Biochemist: What is the target, and where does the binder sit?

Structural biologist: It is a bacterial BolA family transcriptional regulator. A nanobody meets it across a helical stretch, nearby strands and adjoining loops. Every structure and outcome here is computed, with no experimental confirmation.

Biochemist: The target sequence is: MISAQKIQSLVETAFPGSQVEAEDTTGTNDHFQLTVVSSAFQGKGMVERHRMIYGVLGSAIGGAIHALSLKTQTPEEAKKLS

The starting nanobody, numbered sequentially rather than by an antibody scheme, is: QVQLVESGGGLVQAGGSLRLSCAASGFTDSILTSGWYRQAPGKEREFVAAILWIIGRTYYADSVKGRFTISRDNAKNTVYLQMNSLKPEDTAVYYCAVSSGIVTRPAEEYDYWGQGTQVTVSS

Here is the predicted structure of the unmutated complex.
Amino acid sequence: MISAQKIQSLVETAFPGSQVEAEDTTGTNDHFQLTVVSSAFQGKGMVERHRMIYGVLGSAIGGAIHALSLKTQTPEEAKKLS
Amino acid sequence: QVQLVESGGGLVQAGGSLRLSCAASGFTDSILTSGWYRQAPGKEREFVAAILWIIGRTYYADSVKGRFTISRDNAKNTVYLQMNSLKPEDTAVYYCAVSSGIVTRPAEEYDYWGQGTQVTVSS
């Protein structure tokens, strides 16, 4: 089992200065929504950004994480959407 | 308007093999996960296999591990299920499904489903 707080901590550690929001969408600690805002995504397309997140979460995907909705944004992208 | 078309089902003797295909068309969103489920008469729909499109990582139900292989062809937007060493217990309607999220097991997280293809394994 993994908590949303643990997911957030893992991502924050891997992307210093990032804005991370992780939510347990079902209350069962295996379905999550994850939004990551980081300048590390500048110049990178969706596939490369997903690979970066897959690297951080590793074997938790398919282990404790059964479903993950992922949004990755640069700070500029996040500002335009708000 | 997403359309999934399964093919490759049929009747086969125990110990035989079948290869299922699922062709996707009409998508407006990116596919991140494809999966196969099956449902036998009087039973609940059951997870069989899933594949993550970006990294190619695969997941299998324990009952099929070592016998079934999920794969994909990104150029054709097609997912395959190679089924070897088939048993009568594998008899079911097989459904393909796709998601715009990262999904390994839960059926409720899949956005689009095919109409199914019958697989019958005789003794």

What happens with isoleucine 55 to phenylalanine plus proline 106 to aspartate?

Structural biologist: The design ranks far lower than the start. Originally, Ile55 in CDR2 rests against target Tyr54, and Pro106 in CDR3 against target His31 and His66. The mutant has no reliable placement, and neither mutation can be blamed separately.

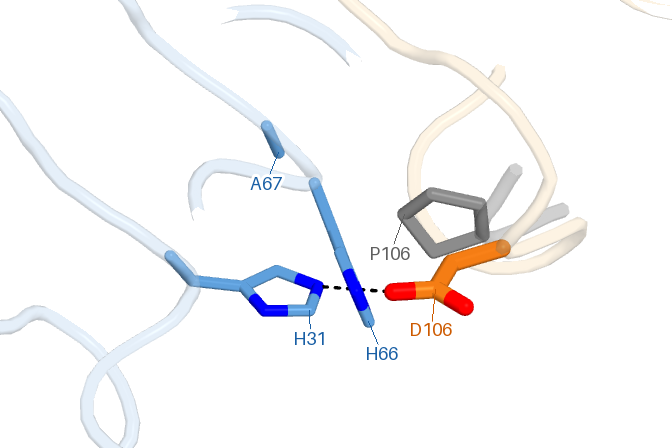
Proline 106 to aspartate near target His31, His66 and Ala67, with the old side chain gray, the new orange and target residues blue. Dashes in these pictures mark polar contacts in a single prediction; the text goes by what most predictions agree on, which may be fewer bonds.

Biochemist: And glycine 101 to proline with proline 106 to alanine, both in CDR3?

Structural biologist: That underperforms in silico. Gly101 only grazes target Leu68, while Pro106 lies against the histidines. Adding one proline and removing another could reshape the loop, but the model cannot place this design with confidence.

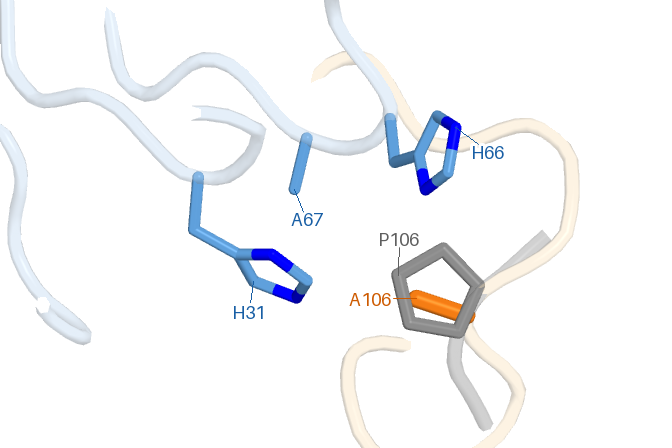
Proline 106 to alanine, beside target His31, His66 and Ala67.

Biochemist: What about leucine 32 to lysine, in CDR1?

Structural biologist: The modelled interface deteriorates. Leu32 leans on target His50, and no dependable pose emerges with lysine. A charge may be a poor substitute for that nonpolar contact.

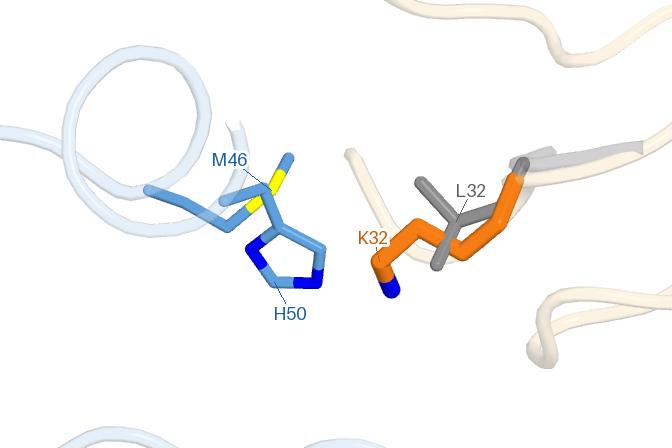
Leucine 32 to lysine, near target Met46 and His50.

Biochemist: How does tyrosine 59 to leucine fare?

Structural biologist: It is expected to be a weaker binder. Tyr59, in CDR2, hydrogen-bonds to the backbone of target Ile61 and covers target Gly62. The mutant's position is uncertain, but leucine's side chain cannot make that bond, which may explain the loss.

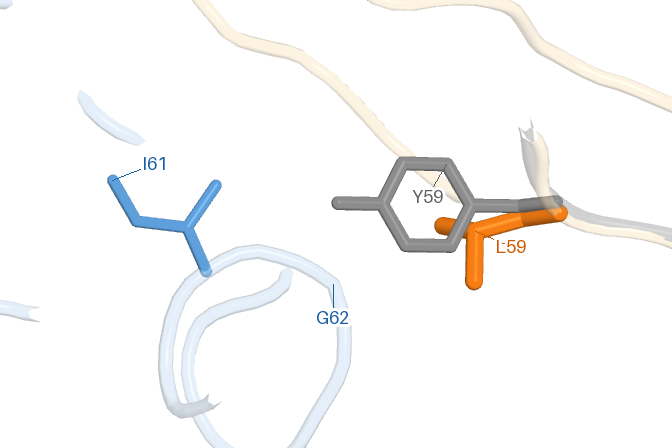
Tyrosine 59 to leucine, with target Ile61 and Gly62.

Biochemist: Suppose we take proline 106 to glutamine and glutamate 108 to serine.

Structural biologist: The design ranks much lower, with no settled pose. Glu108 in CDR3 only brushes target His31, so losing Pro106's fuller contact is the likelier cause, though the pairing leaves that open.

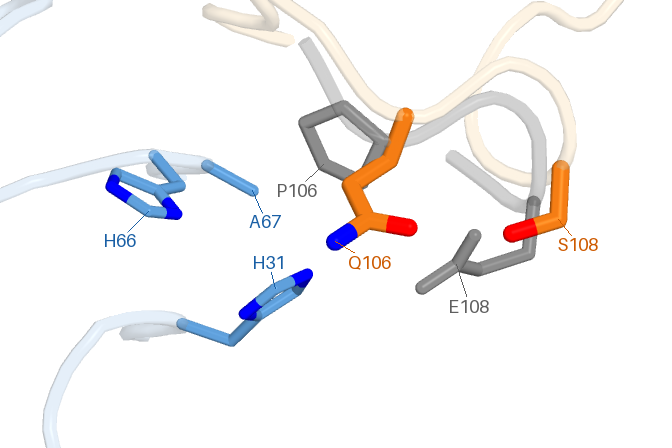
Proline 106 to glutamine and glutamate 108 to serine, near target His31, His66 and Ala67.

Biochemist: What does leucine 52 to tyrosine do?

Structural biologist: It makes binding less likely, by the model. Leu52, in CDR2, hardly reaches target Ile61. With no trustworthy pose for the tyrosine design, the contacts don't explain the drop.

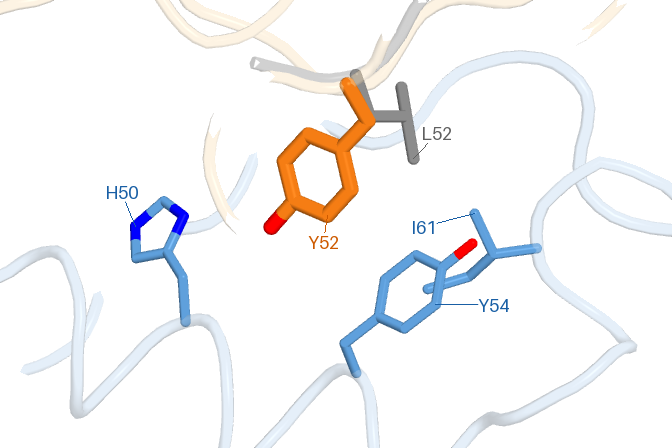
Leucine 52 to tyrosine, with target His50, Tyr54 and Ile61.

Biochemist: And isoleucine 54 to phenylalanine alongside isoleucine 102 to valine?

Structural biologist: The pair underperforms badly in silico. The binder's Ile54, in CDR2, nestles among target Val47, His50, Arg51 and Tyr54, with a backbone hydrogen bond to Arg51. Ile102, in CDR3, contacts target Tyr54 and Leu68 and pairs backbones with Leu68. The mutant cannot be placed reliably; crowding at 54 or lost bulk at 102 could be responsible.

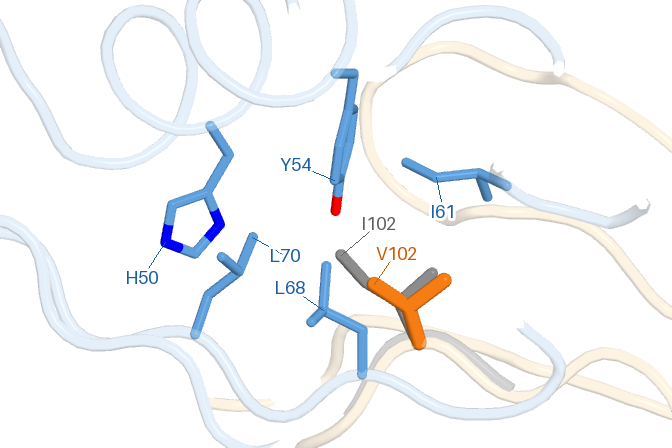
Isoleucine 102 to valine, among target His50, Tyr54, Ile61, Leu68 and Leu70.

Biochemist: What if leucine 32 to lysine is combined with proline 106 to aspartate?

Structural biologist: The modelled interface deteriorates sharply, leaving no credible pose. Charges replace the nonpolar side chains that met target His50, His31 and His66. Lysine alone costs less, suggesting that the aspartate adds harm.

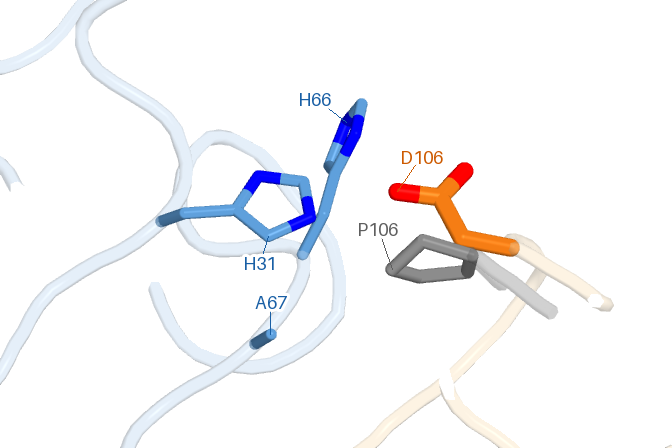
Proline 106 to aspartate, alongside target His31, His66 and Ala67.

Biochemist: How about isoleucine 54 to tyrosine by itself?

Structural biologist: It ranks lower, and its placement is unresolved. Both rings tried here appear in poorer designs, so I infer that the space by target Val47 and His50 suits a compact, branched side chain.

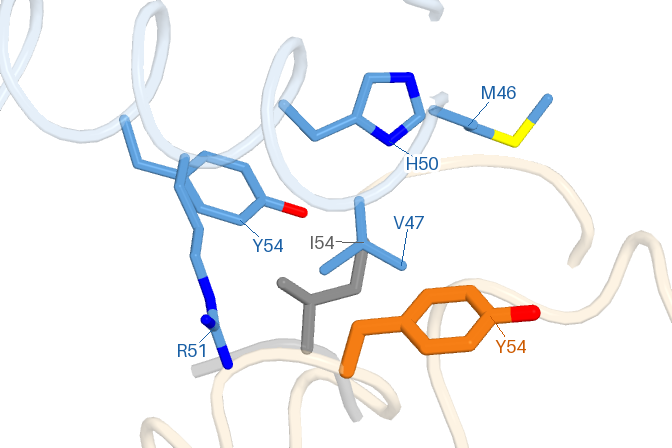
Isoleucine 54 to tyrosine, near target Met46, Val47, His50, Arg51 and Tyr54.

Biochemist: And arginine 105 to histidine, in CDR3?

Structural biologist: It ranks about level, so the start remains the current lead. Arg105 hydrogen-bonds to target His66 and the backbone of target Gly62. Histidine instead rests against His66, while the binder's Thr104 loses contact with Gly62. Ring contact may roughly offset those losses.

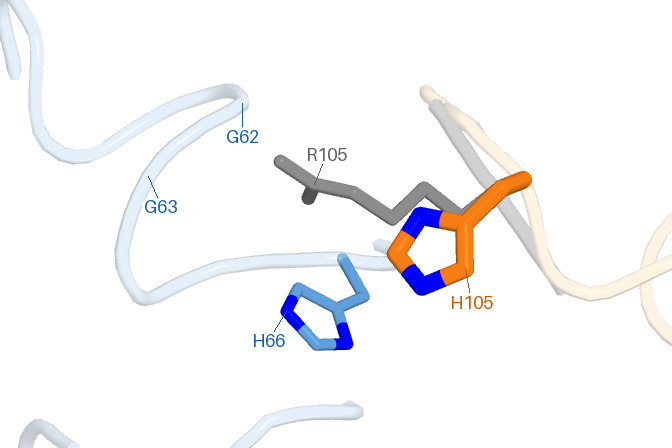
Arginine 105 to histidine, with target Gly62, Gly63 and His66.

Biochemist: What comes of leucine 52 to phenylalanine with isoleucine 102 to tyrosine?

Structural biologist: This design outperforms the start in silico and becomes the current lead. Phe52 lies against target Ile61 and Gly62, where leucine made scant contact. Tyr102 keeps the contact and backbone pairing with target Leu68, trades target Tyr54 for Ile61, and hydrogen-bonds to target His50. The larger rings probably fill this surface better, though their contributions are not separated.

Elsewhere, the binder's Arg57 switches its hydrogen bond from the backbone of target Gly58 to target Tyr54, which the binder's Ile54 no longer touches. Thr104 loses its side-chain bond to the backbone of target His66.

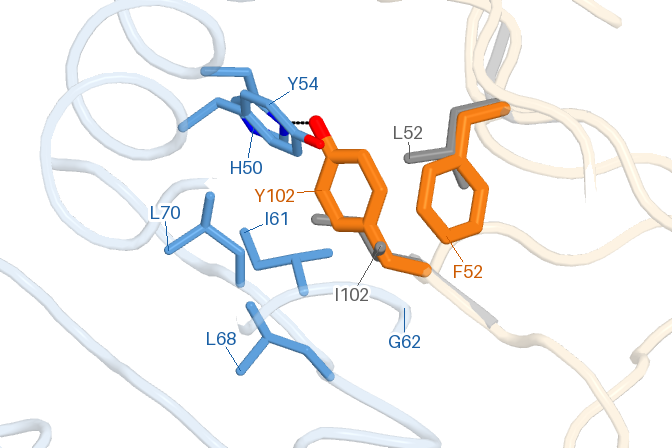
Isoleucine 102 to tyrosine and leucine 52 to phenylalanine, with target His50, Tyr54, Ile61, Gly62, Leu68 and Leu70.

Biochemist: On that background, what about arginine 105 to phenylalanine?

Structural biologist: It is expected to be a much stronger binder, and takes over as the current lead. Arg105 has no persistent target contact in the preceding lead, whereas Phe105 settles against target His66. Histidine made that contact without a gain, so phenylalanine's greater hydrophobicity, or the changed background, may matter.

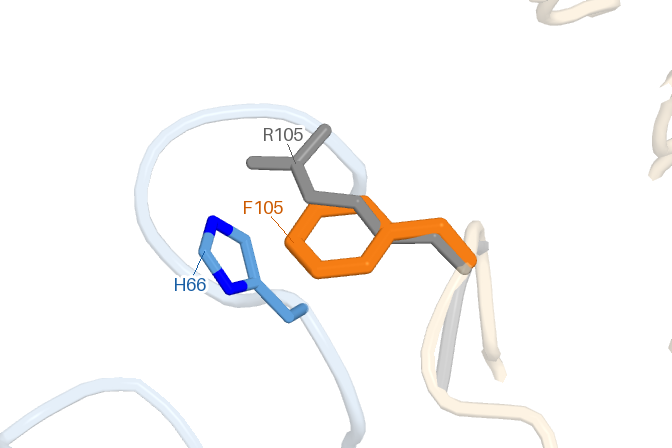
Arginine 105 to phenylalanine, beside target His66.

Biochemist: And taking phenylalanine 52 to leucine again?

Structural biologist: The design ranks far below the current lead. Leucine touches target Tyr54 instead of Ile61 and Gly62, and the binder's Leu32 loses target His50. This isolates Phe52's value, probably its reach to that loop. Tyrosine's earlier poor showing might reflect its hydroxyl or the absence of Tyr102.

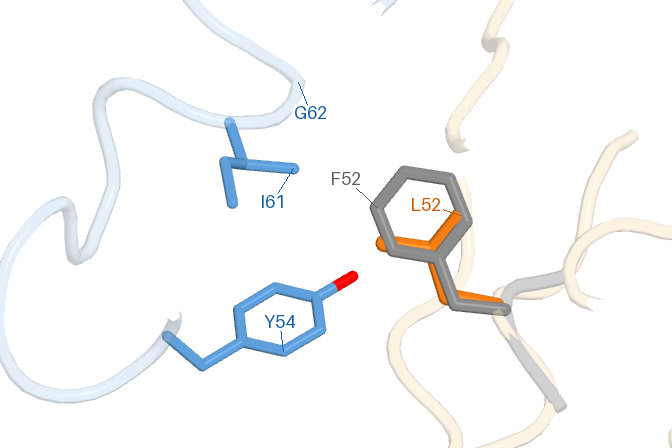
Phenylalanine 52 to leucine, near target Tyr54, Ile61 and Gly62.

Biochemist: What about reverting tyrosine 102 to isoleucine?

Structural biologist: Binding becomes far less likely, by the model, and no firm pose remains. In the current lead, Tyr102 reaches target Ile61, Leu68 and Leu70 while hydrogen-bonding to target His50. Isoleucine lacks both ring and hydroxyl, so either could matter.

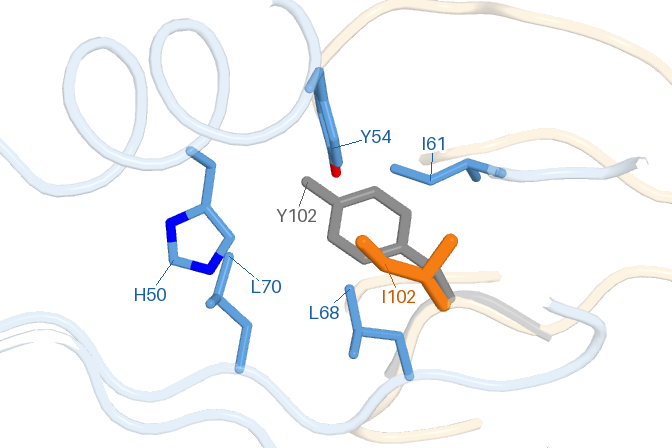
Tyrosine 102 to isoleucine, among target His50, Tyr54, Ile61, Leu68 and Leu70.

Biochemist: How does proline 106 to glutamate do alone?

Structural biologist: It underperforms heavily in silico, with no convincing placement. Every design replacing Pro106 fares worse, and here the mutation stands alone. Proline probably both fits against target His31 and His66 and stiffens CDR3.

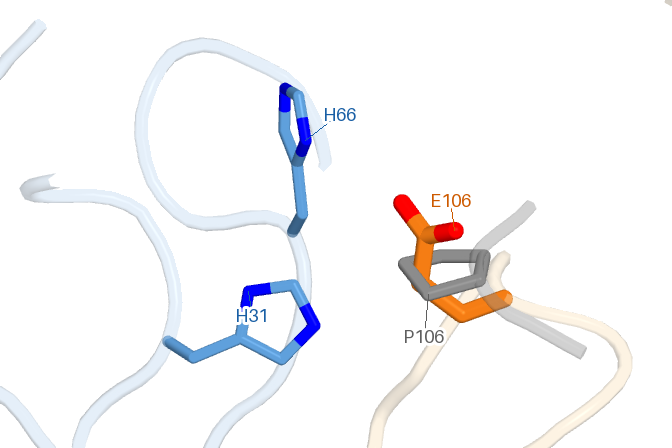
Proline 106 to glutamate, near target His31 and His66.

Biochemist: And isoleucine 55 to valine?

Structural biologist: The ranking is essentially unchanged, and the current lead stays. Valine touches target Tyr54 just as isoleucine does, so the extra carbon seems to add little.

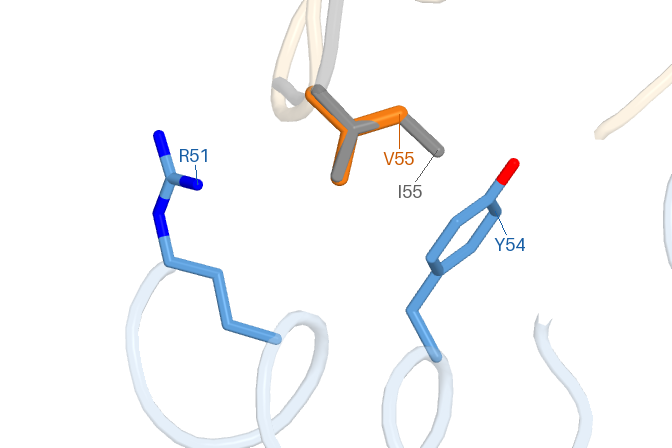
Isoleucine 55 to valine, beside target Arg51 and Tyr54.

Biochemist: What about isoleucine 55 to phenylalanine alone?

Structural biologist: The modelled interface improves, and the mutation is kept. Phe55 retains target Tyr54 and also reaches target His50 and Arg51, plausibly because a broad ring covers more of the helix. Its earlier setback may therefore come from the accompanying Asp106, although the background differs too.

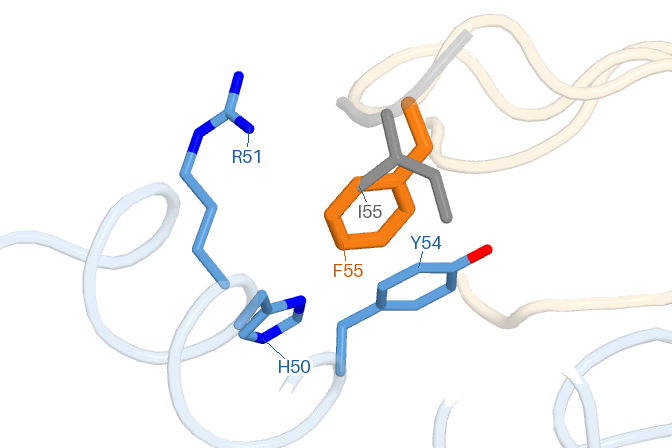
Isoleucine 55 to phenylalanine, with target His50, Arg51 and Tyr54.

Biochemist: Which design is best overall?

Structural biologist: That last one, carrying Phe52, Phe55, Tyr102 and Phe105. It ranks far above the start, and its predicted interface is confident.

Its sequence is: QVQLVESGGGLVQAGGSLRLSCAASGFTDSILTSGWYRQAPGKEREFVAAIFWIFGRTYYADSVKGRFTISRDNAKNTVYLQMNSLKPEDTAVYYCAVSSGYVTFPAEEYDYWGQGTQVTVSS

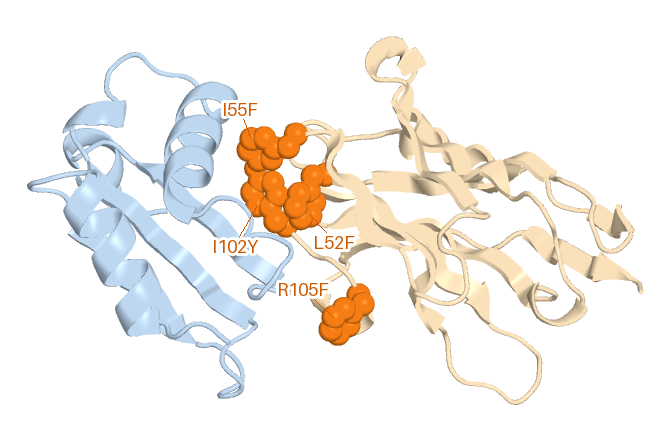
The whole final complex, with the target pale blue, the binder pale orange and side chains that differ from the start as orange spheres.

Biochemist: So what does this target want from a binder?

Structural biologist: The predictions favor aromatic rings at selected positions. In CDR2, that means Phe52 against target Ile61 and Gly62, Phe55 along the helix, and Tyr59 bonding to the target loop's backbone, with compact Ile54 by target Val47 and His50. In CDR3, they favor Tyr102 spanning target His50, Ile61 and Leu68, Phe105 on target His66, and Pro106 against target His31 and His66.

Backbone pairing from binder positions 102 and 104 to target Leu68 and His66 supports the interface. So do the binder's Arg57, bonded to target Tyr54, and Glu109, against target His31 and Ala67, though neither is varied.

The predictions argue against replacing Pro106, putting a ring at 54 or lysine at 32, and using aliphatic side chains at 52, 59 or 102. Even the choice of ring may matter, since tyrosine at 52 ranks lower on the starting background.